Mutating a nanobody against a Lacticaseibacillus HTH cro/C1-type domain-containing protein

Target sequence: MARNPETPQDRENKAIIKQRLNRLLLANHTTQAKLSDDTHIPRSTLTGYFKGTTTPNATNVAKLASFFGVNKGAIDPRYVQTGTTAVDLADDQPAVQYQGQPLSRAELQLVRRVLEKARQ

Starting nanobody: QVQLVESGGGLVQAGGSLRLSCAASGFTSETYNFHWYRQAPGKEREWVAAIGNNKHYIHYADSVKGRFTISRDNAKNTVYLQMNSLKPEDTAVYYCNVKQFGPGGGILEYWGQGTQVTVSS

Here is the predicted structure of the unmutated complex.
């Protein structure tokens, strides 16, 4: 995989991430400079994402998602769960609801603790 | 059902202060970034401030920096805008806003009804 030439899917992912990040930047009234300062992602690294020449690693997707207040899948199609609605509750901002309401952080932590106890 | 309800507007003399509130329901404030916008008569709506679900992500329009402070109380799902050193130019309807980004890249926006702020000279 890592040594193979860029696939059509790799090119499409770069383009989608570029489009979504530029859209998020505008919608949040911010700049790449501010984004770099707040996320601690170097400016040169962000330039690659915003020009569509590179894709972010898992750490940087998470930082970007946290900064913009969105799920990772709203930035990077590689994190969209296809065919099912499976969600990992260990994610920082899982896309889950109960009775039509998103879980709060406190509710999520409670659910995590119950699951951790059950799995011991 | 997502709802945003603003309050705290009113009439105040220049140099005075007001604190706006935005009560959110139907989603958690920890999941979404909140924005304040304002619209003066005859003008386009203007972005004012934002606060992230991580409270460290805060930024302001240049016109309000140093005078306005945005904050949030996650337990109450409420966002505040403390407005100090008010000027007549701050007269506007103030709107609370949340943006939700879908997996297809679409943007869904939620708006409150707005609260009037009038600053007299």
């Amino acid at each position: 995989m890592a040594r193979n030439p860029e696939t059509p899917q790799d090119r499409e992912n770069k383009a989608i991430i570029k489009q979504r990040l530029n859209r998020l930047l505008l919608a949040n009234h911010t700049t790449q400079a501010k984004l770099s300062d707040d996320t601690h992602i170097p400016r040169s690294t962000l330039t690659g994402y915003f020009k569509g020449t590179t894709t972010p690693n898992a750490t940087n997707v998470a930082k970007l998602a946290s900064f913009f207040g969105v799920n990772k899948g709203a930035i990077d199609p590689r994190y969209v769960q296809t065919g099912t609605t499976a969600v990992d509750l260990a994610d920082d901002q899982p896309a889950v609801q109960y009775q039509g309401q998103p879980l709060s952080r406190a509710e999520l932590q409670l659910v995590r603790r119950v699951l951790e106890k059950a799995r011991q | 059902q997502v709802q945003l309800v603003e309050s705290g507007g009113g009439l105040v003399q220049a140099g005075g202060s007001l604190r706006l509130s935005c009560a959110a329901s139907g989603f958690t404030s920890e999941t979404y970034n909140f924005h304040w916008y304002r619209q003066a008569p005859g003008k386009e709506r203007e972005w004012v401030a934002a606060i992230g679900n991580n409270k460290h992500y805060i930024h302001y329009a240049d016109s309000v920096k140093g005078r306005f402070t945005i904050s949030r109380d996650n337990a109450k799902n409420t966002v505040y805008l403390q407005m100090n050193s008010l000027k007549p130019e701050d007269t506007a309807v103030y709107y609370c806003n949340v943006k939700q980004f879908g997996p297809g890249g679409g943007i869904l926006e939620y708006w409150g009804q707005g609260t009037q702020v009038t600053v007299s000279s």

The site combines helical target residues, including R20, R23, L24, A27, N28 and S66 to F68, with loop residues such as H29 and V70. The nanobody's CDR3 lies over R20 to A27, CDR1 meets N28 and F68, CDR2 reaches K34 and F67, and the framework rests against H29. Numbering is sequential along each chain, not an antibody scheme, and all mutations are in the binder. Every structure and outcome here is computed, not measured.

1. The first design combines T28Q, Y32M, N33H and K99D. Binder N33 hydrogen-bonds to the target F68 backbone, K99 rests on target A27, T28 grazes target L103, and Y32 has no stable contact. Scoring places predicted binding far below the start. No reliable pose emerges, so the cause is unclear, though a bulkier histidine may not keep asparagine's backbone bond.

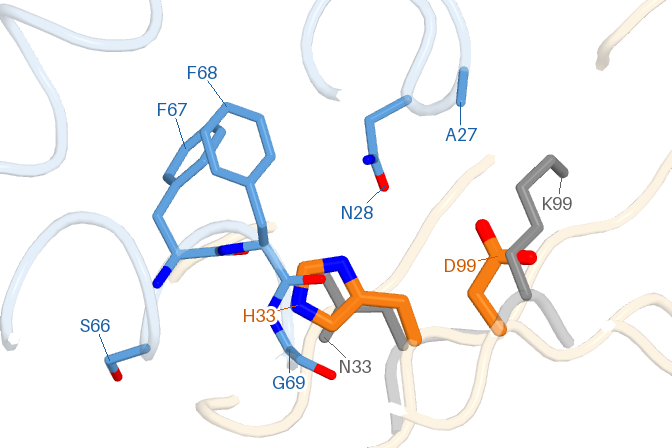
N33H and K99D overlaid on the earlier pose near target A27, N28 and F68, with old side chains gray, new ones orange and target residues blue. These views use one predicted model apiece and draw its polar contacts as dashes; the discussion ignores those that don't recur across predictions.

2. G104S changes a CDR3 glycine that brushes target R20. The predicted affinity is about the same, and the starting design stays. The pose shifts, but serine also just brushes R20, apparently adding nothing useful.

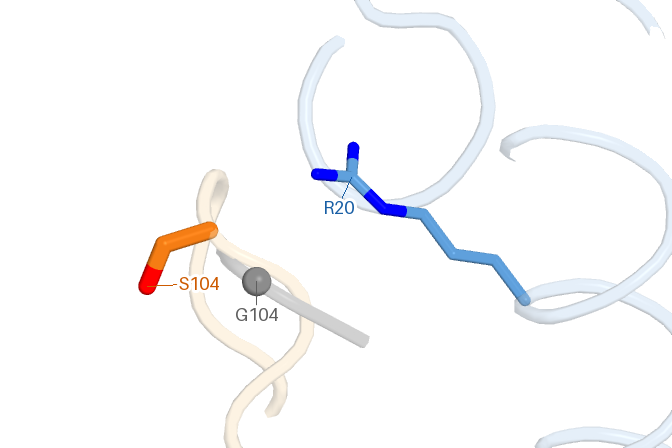
G104S beside target R20.

3. Y57W comes with P103D. Binder Y57 lies against target D38, S66 and F67, while P103 contacts target V80 and bonds through its backbone to R20. The pair renders the binder more potent in the prediction, and both are kept. In a shifted pose, W57 covers target N28, T30 and F67, and D103 keeps the R20 bond while resting on G73. The broader ring or a freer loop could be responsible.

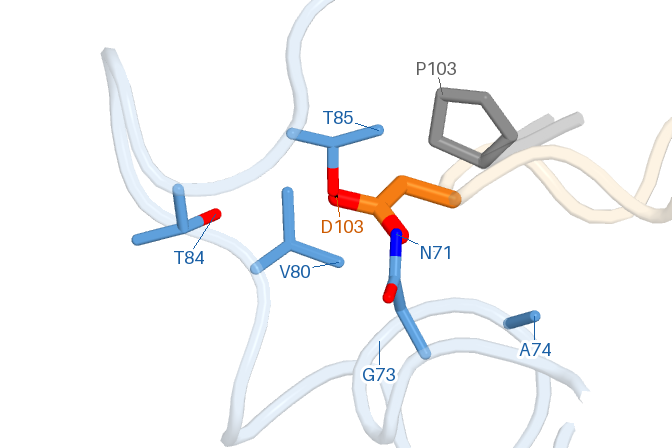
P103D near target N71, G73, A74 and V80.

4. I107P and L108F alter an isoleucine lying against target R23 and a leucine with no lasting contact. Predicted binding falls below the best design so far. P107 only skims target A27, and F108 finds no partner. The pose moves, and although binder D103 gains a bond to the target Q81 backbone, G104 and G105 lose theirs to target R20 and R23. Proline may constrain the loop unfavorably.

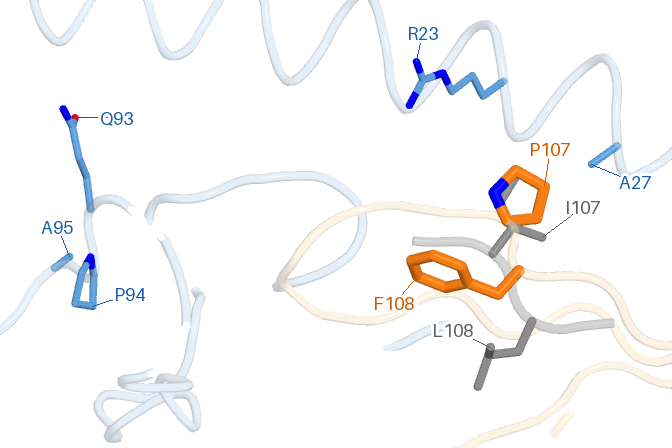
I107P and L108F with target R23 and A27.

5. Next are S29F, Y32H, I58T and I107E. Binder S29 and Y32 make no consistent contact, I58 grazes target K34, and I107 sits against target R23. Together they improve the predicted affinity, and all four carry forward. F29 and H32 stay unengaged, T58 still grazes K34, and E107 only brushes R23. Glutamate near arginine is electrostatically sensible, but these contacts do little to explain the gain.

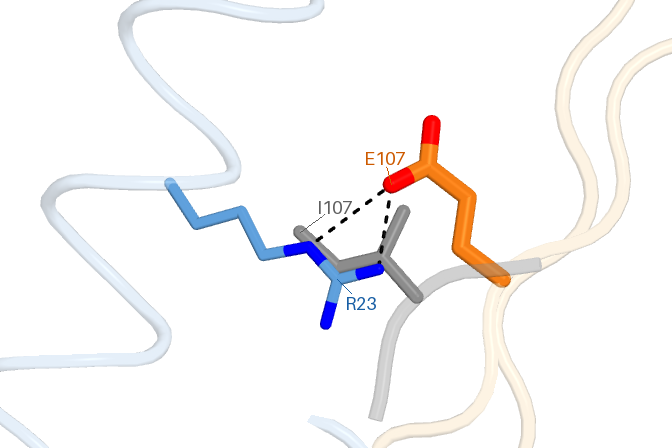
I107E beside target R23.

6. This design carries T58G, G102I, D103R and G105F. Binder T58 skims target K34, and G102 skims A74 and D88. D103 rests on target G73 and V80, and the backbones of D103 and G105 bond to target R20 and R23. The set is predicted to render the binder far less potent. No credible pose is found. Added bulk and positive charge near the target's arginines are plausible, unseparated causes.

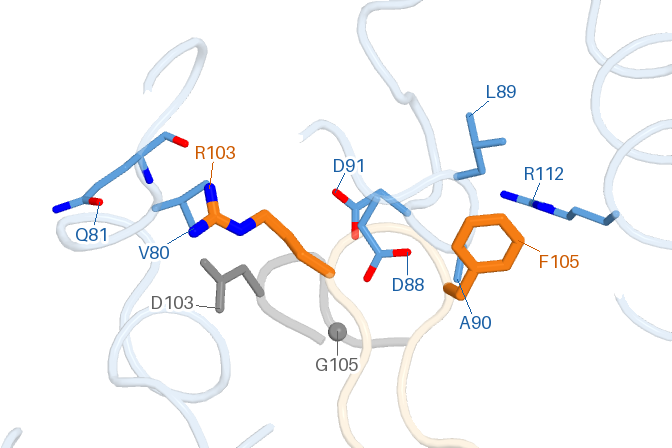
D103R and G105F overlaid on the earlier pose near target V80, Q81 and D88.

7. G105T alone replaces the glycine whose backbone bonds to target R23. Its computed binding lands far below the best design so far. The pose changes, and T105 has no stable target contact. A branched side chain probably disfavors the turn that glycine allows.

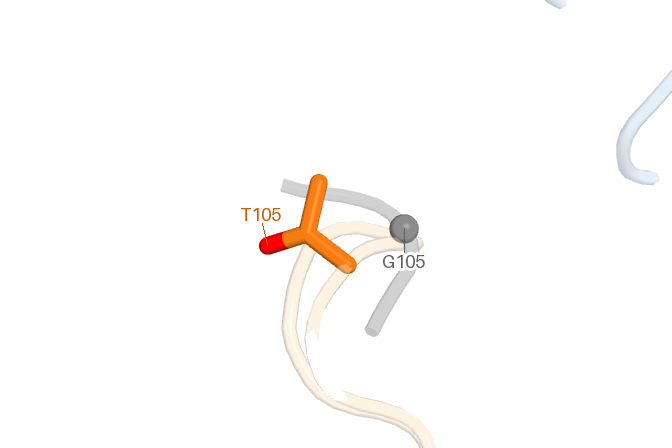
G105T, with no target residue near enough to draw.

8. N53S, T58I and F101W go in together. Binder N53 bonds to the target S66 backbone, T58 brushes target K34, and F101 sits on target L24, A27 and V70. The predicted affinity is badly compromised. S53 loses the bond and I58 makes no lasting contact, while W101 keeps the same partners and adds target R23. Tryptophan may be too large for this patch, though the contacts don't establish that.

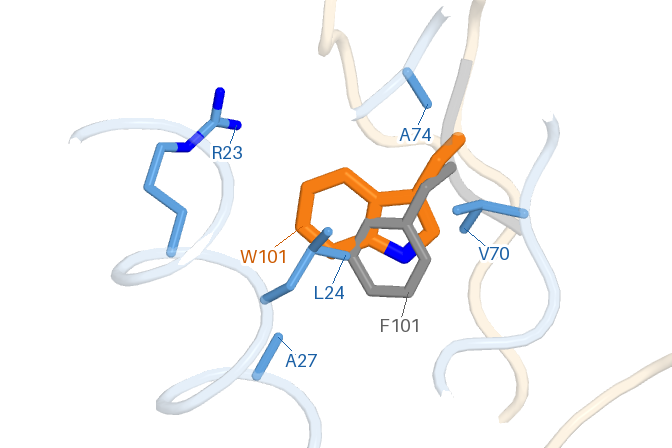
F101W among target R23, L24, A27, V70 and A74.

9. G102M adds a side chain where glycine lightly meets target A74 and D88. It renders the binder more potent in the model and is kept. Methionine itself only grazes target G73 and A74, but the pose shifts. Binder G104 gains a backbone-to-backbone bond with target G73, H59 bonds to target T30, and W57 regains contact with target N28, while D103 and G105 lose their arginine bonds. The benefit seems to come from reseating the binder.

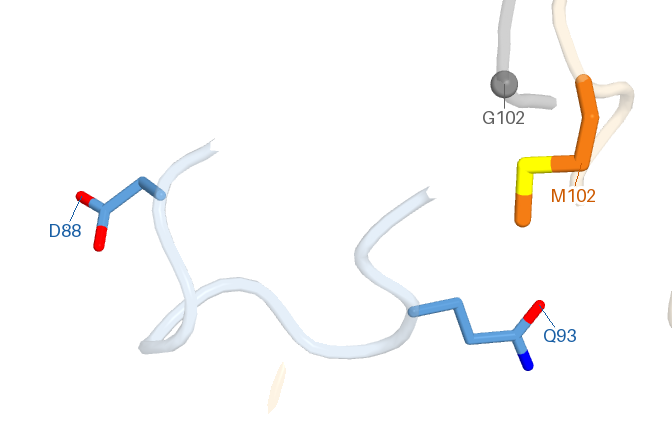
G102M with target D88 and Q93.

10. H59Y is paired with L108P. Binder H59 bonds to target T30 and lies against T30 and K34, whereas L108 has no steady partner. Scoring puts predicted binding far below the best design so far. Y59 actually adds a bond to target D38 and contact with F67, and P108 remains unengaged. However, binder G104 loses its bonds to target R20 and G73, and binder K99 approaches the similarly charged target R23. These CDR3 costs may outweigh the additions.

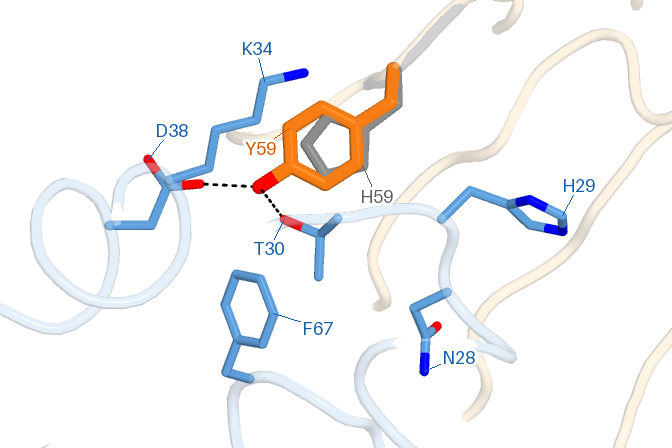
H59Y near target T30, K34, D38 and F67.

11. N33Q and H59Q come next. Binder N33 bonds to target N28 and the backbones of F67 and F68, and H59 bonds to target T30. Introduced together, they lower the predicted affinity. Q33 loses the F68 bond, Q59 retains only its K34 contact, and binder W57 loses its bond to the target F67 backbone. This polar network appears sensitive to side-chain length and shape.

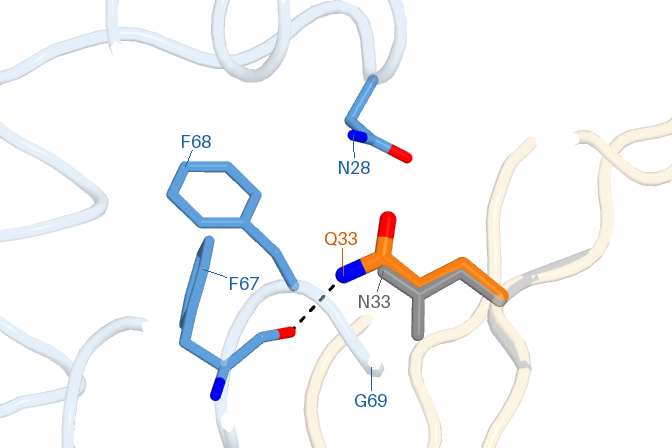
N33Q beside target N28, F67, F68 and G69.

12. F101V shrinks the residue covering target L24, A27 and V70. The modelled binder becomes less potent. Valine contacts target V70 and A74 but no longer L24 or A27, and binder N33 loses its bond to target N28. Hydrophobicity alone seems insufficient without the ring's reach.

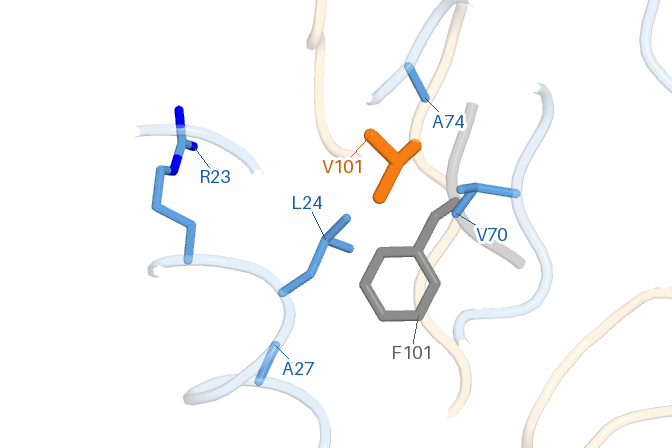
F101V among target L24, A27, V70 and A74.

13. Here the mutations are N53D, T58R, F101N and D103K. Binder N53 bonds to the target S66 backbone, T58 is unengaged, F101 covers the target's L24 patch, and D103 rests on target G73 and V80. Predicted binding drops far below the best design so far, and no dependable pose forms. Putting polar asparagine on a hydrophobic patch is one likely contributor.

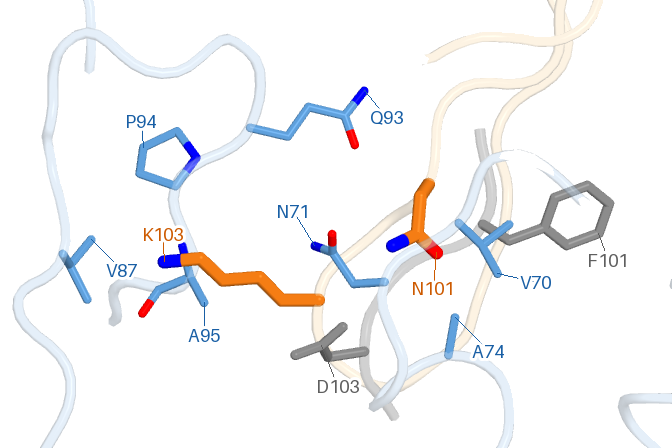
F101N and D103K overlaid on the earlier pose near target V70, N71 and A74.

14. K99L and D103E replace residues resting on target A27 and on target G73 and V80, respectively. The computed affinity is reduced. L99 only skims target R23 and A27, while E103 keeps its neighbors and adds a bond to the target Q81 backbone. The contacts offer no clear explanation.

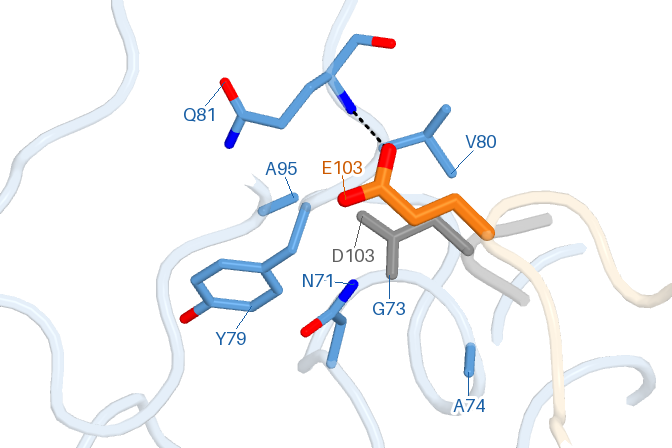
D103E near target G73, V80 and Q81.

15. H35N, N53K, Q100K and G105Y are combined. Binder H35 lies against target N28, N53 bonds to the target S66 backbone, Q100 has no regular contact, and G105 brushes target R20. They are expected to render the binder far less potent. The model finds no convincing pose. Replacing G105 is a suspect, given design 7, but the others may contribute.

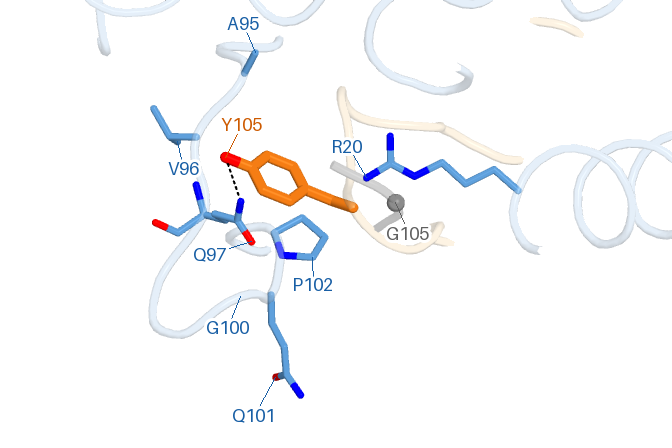
G105Y near target R20, A95 and Q97.

16. T31N, N53A and K99I alter a light contact with target G69, the bond to target S66, and the packing on target A27. Predicted binding rises above the best design so far, and all three are kept. N31, A53 and I99 make only glancing contacts. Binder N33 now also nestles against target F68, and H59 trades its target T30 bond for one to the H29 backbone. The S66 bond is thus dispensable here. Removing positive charge near target R23 may help, though design 14 also does that without a net gain.

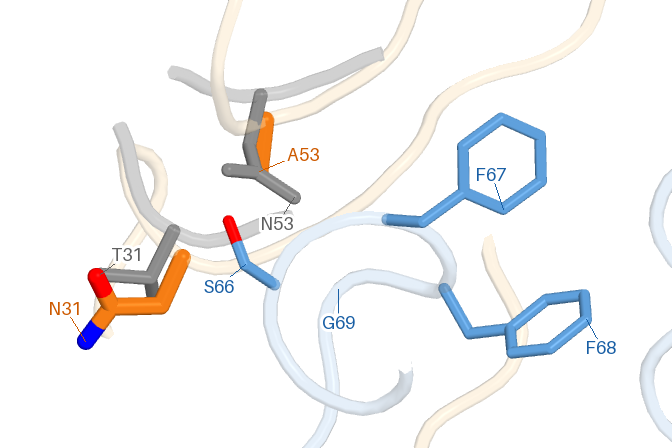
N53A and T31N near target S66 to G69.

17. N33V, W57Y, H59N and G104D change residues that bond, respectively, to target N28, F67 and F68; the F67 backbone; the H29 backbone; and R20 and G73. The predicted affinity is severely compromised. In a shifted pose, V33 loses all its bonds, Y57 bonds to target T30 instead of F67, and N59 keeps its bond. D104 holds R20 but not G73. Valine's side chain cannot hydrogen-bond, which plausibly accounts for part of the loss.

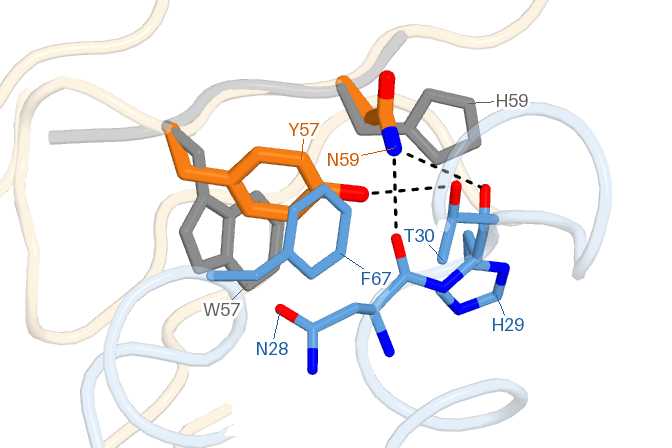
W57Y and H59N near target N28, H29, T30 and F67.

The best overall is design 16, with a confidently modelled interface and predicted binding far better than the start. It carries S29F, T31N, Y32H, N53A, Y57W, I58T, K99I, G102M, P103D and I107E.

Final sequence: QVQLVESGGGLVQAGGSLRLSCAASGFTFENHNFHWYRQAPGKEREWVAAIGANKHWTHYADSVKGRFTISRDNAKNTVYLQMNSLKPEDTAVYYCNVIQFMDGGGELEYWGQGTQVTVSS

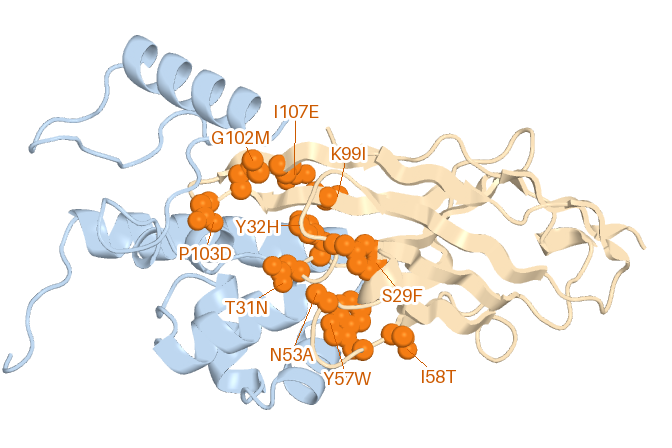
The final complex, with the target pale blue, the binder pale orange and side chains that differ from the start as orange spheres.

For this target, the predictions favor a short amide at binder 33, bonding to target N28 and the F67 and F68 backbones, and phenylalanine at 101 spanning target L24, A27 and V70. Around these, binder W57 offers a ring and a hydrogen bond to target F67, H59 reaches target H29 and K34, H35 meets target N28, and framework Y37 and W47 hold target H29.

In CDR3 they favor methionine at 102, glycine at 105, and a small residue at 104 whose backbone can reach target R20 and G73. Binder D103 rests on target G73 and E107 ends up salt-bridged to target R23, although neither acid is tested alone. The predictions argue against shrinking F101 or replacing G105 and, less directly, against proline at 107 or 108 and added positive charge in CDR3. Extra contacts at one position are no guarantee of better predicted binding, especially when backbone bonds are lost elsewhere.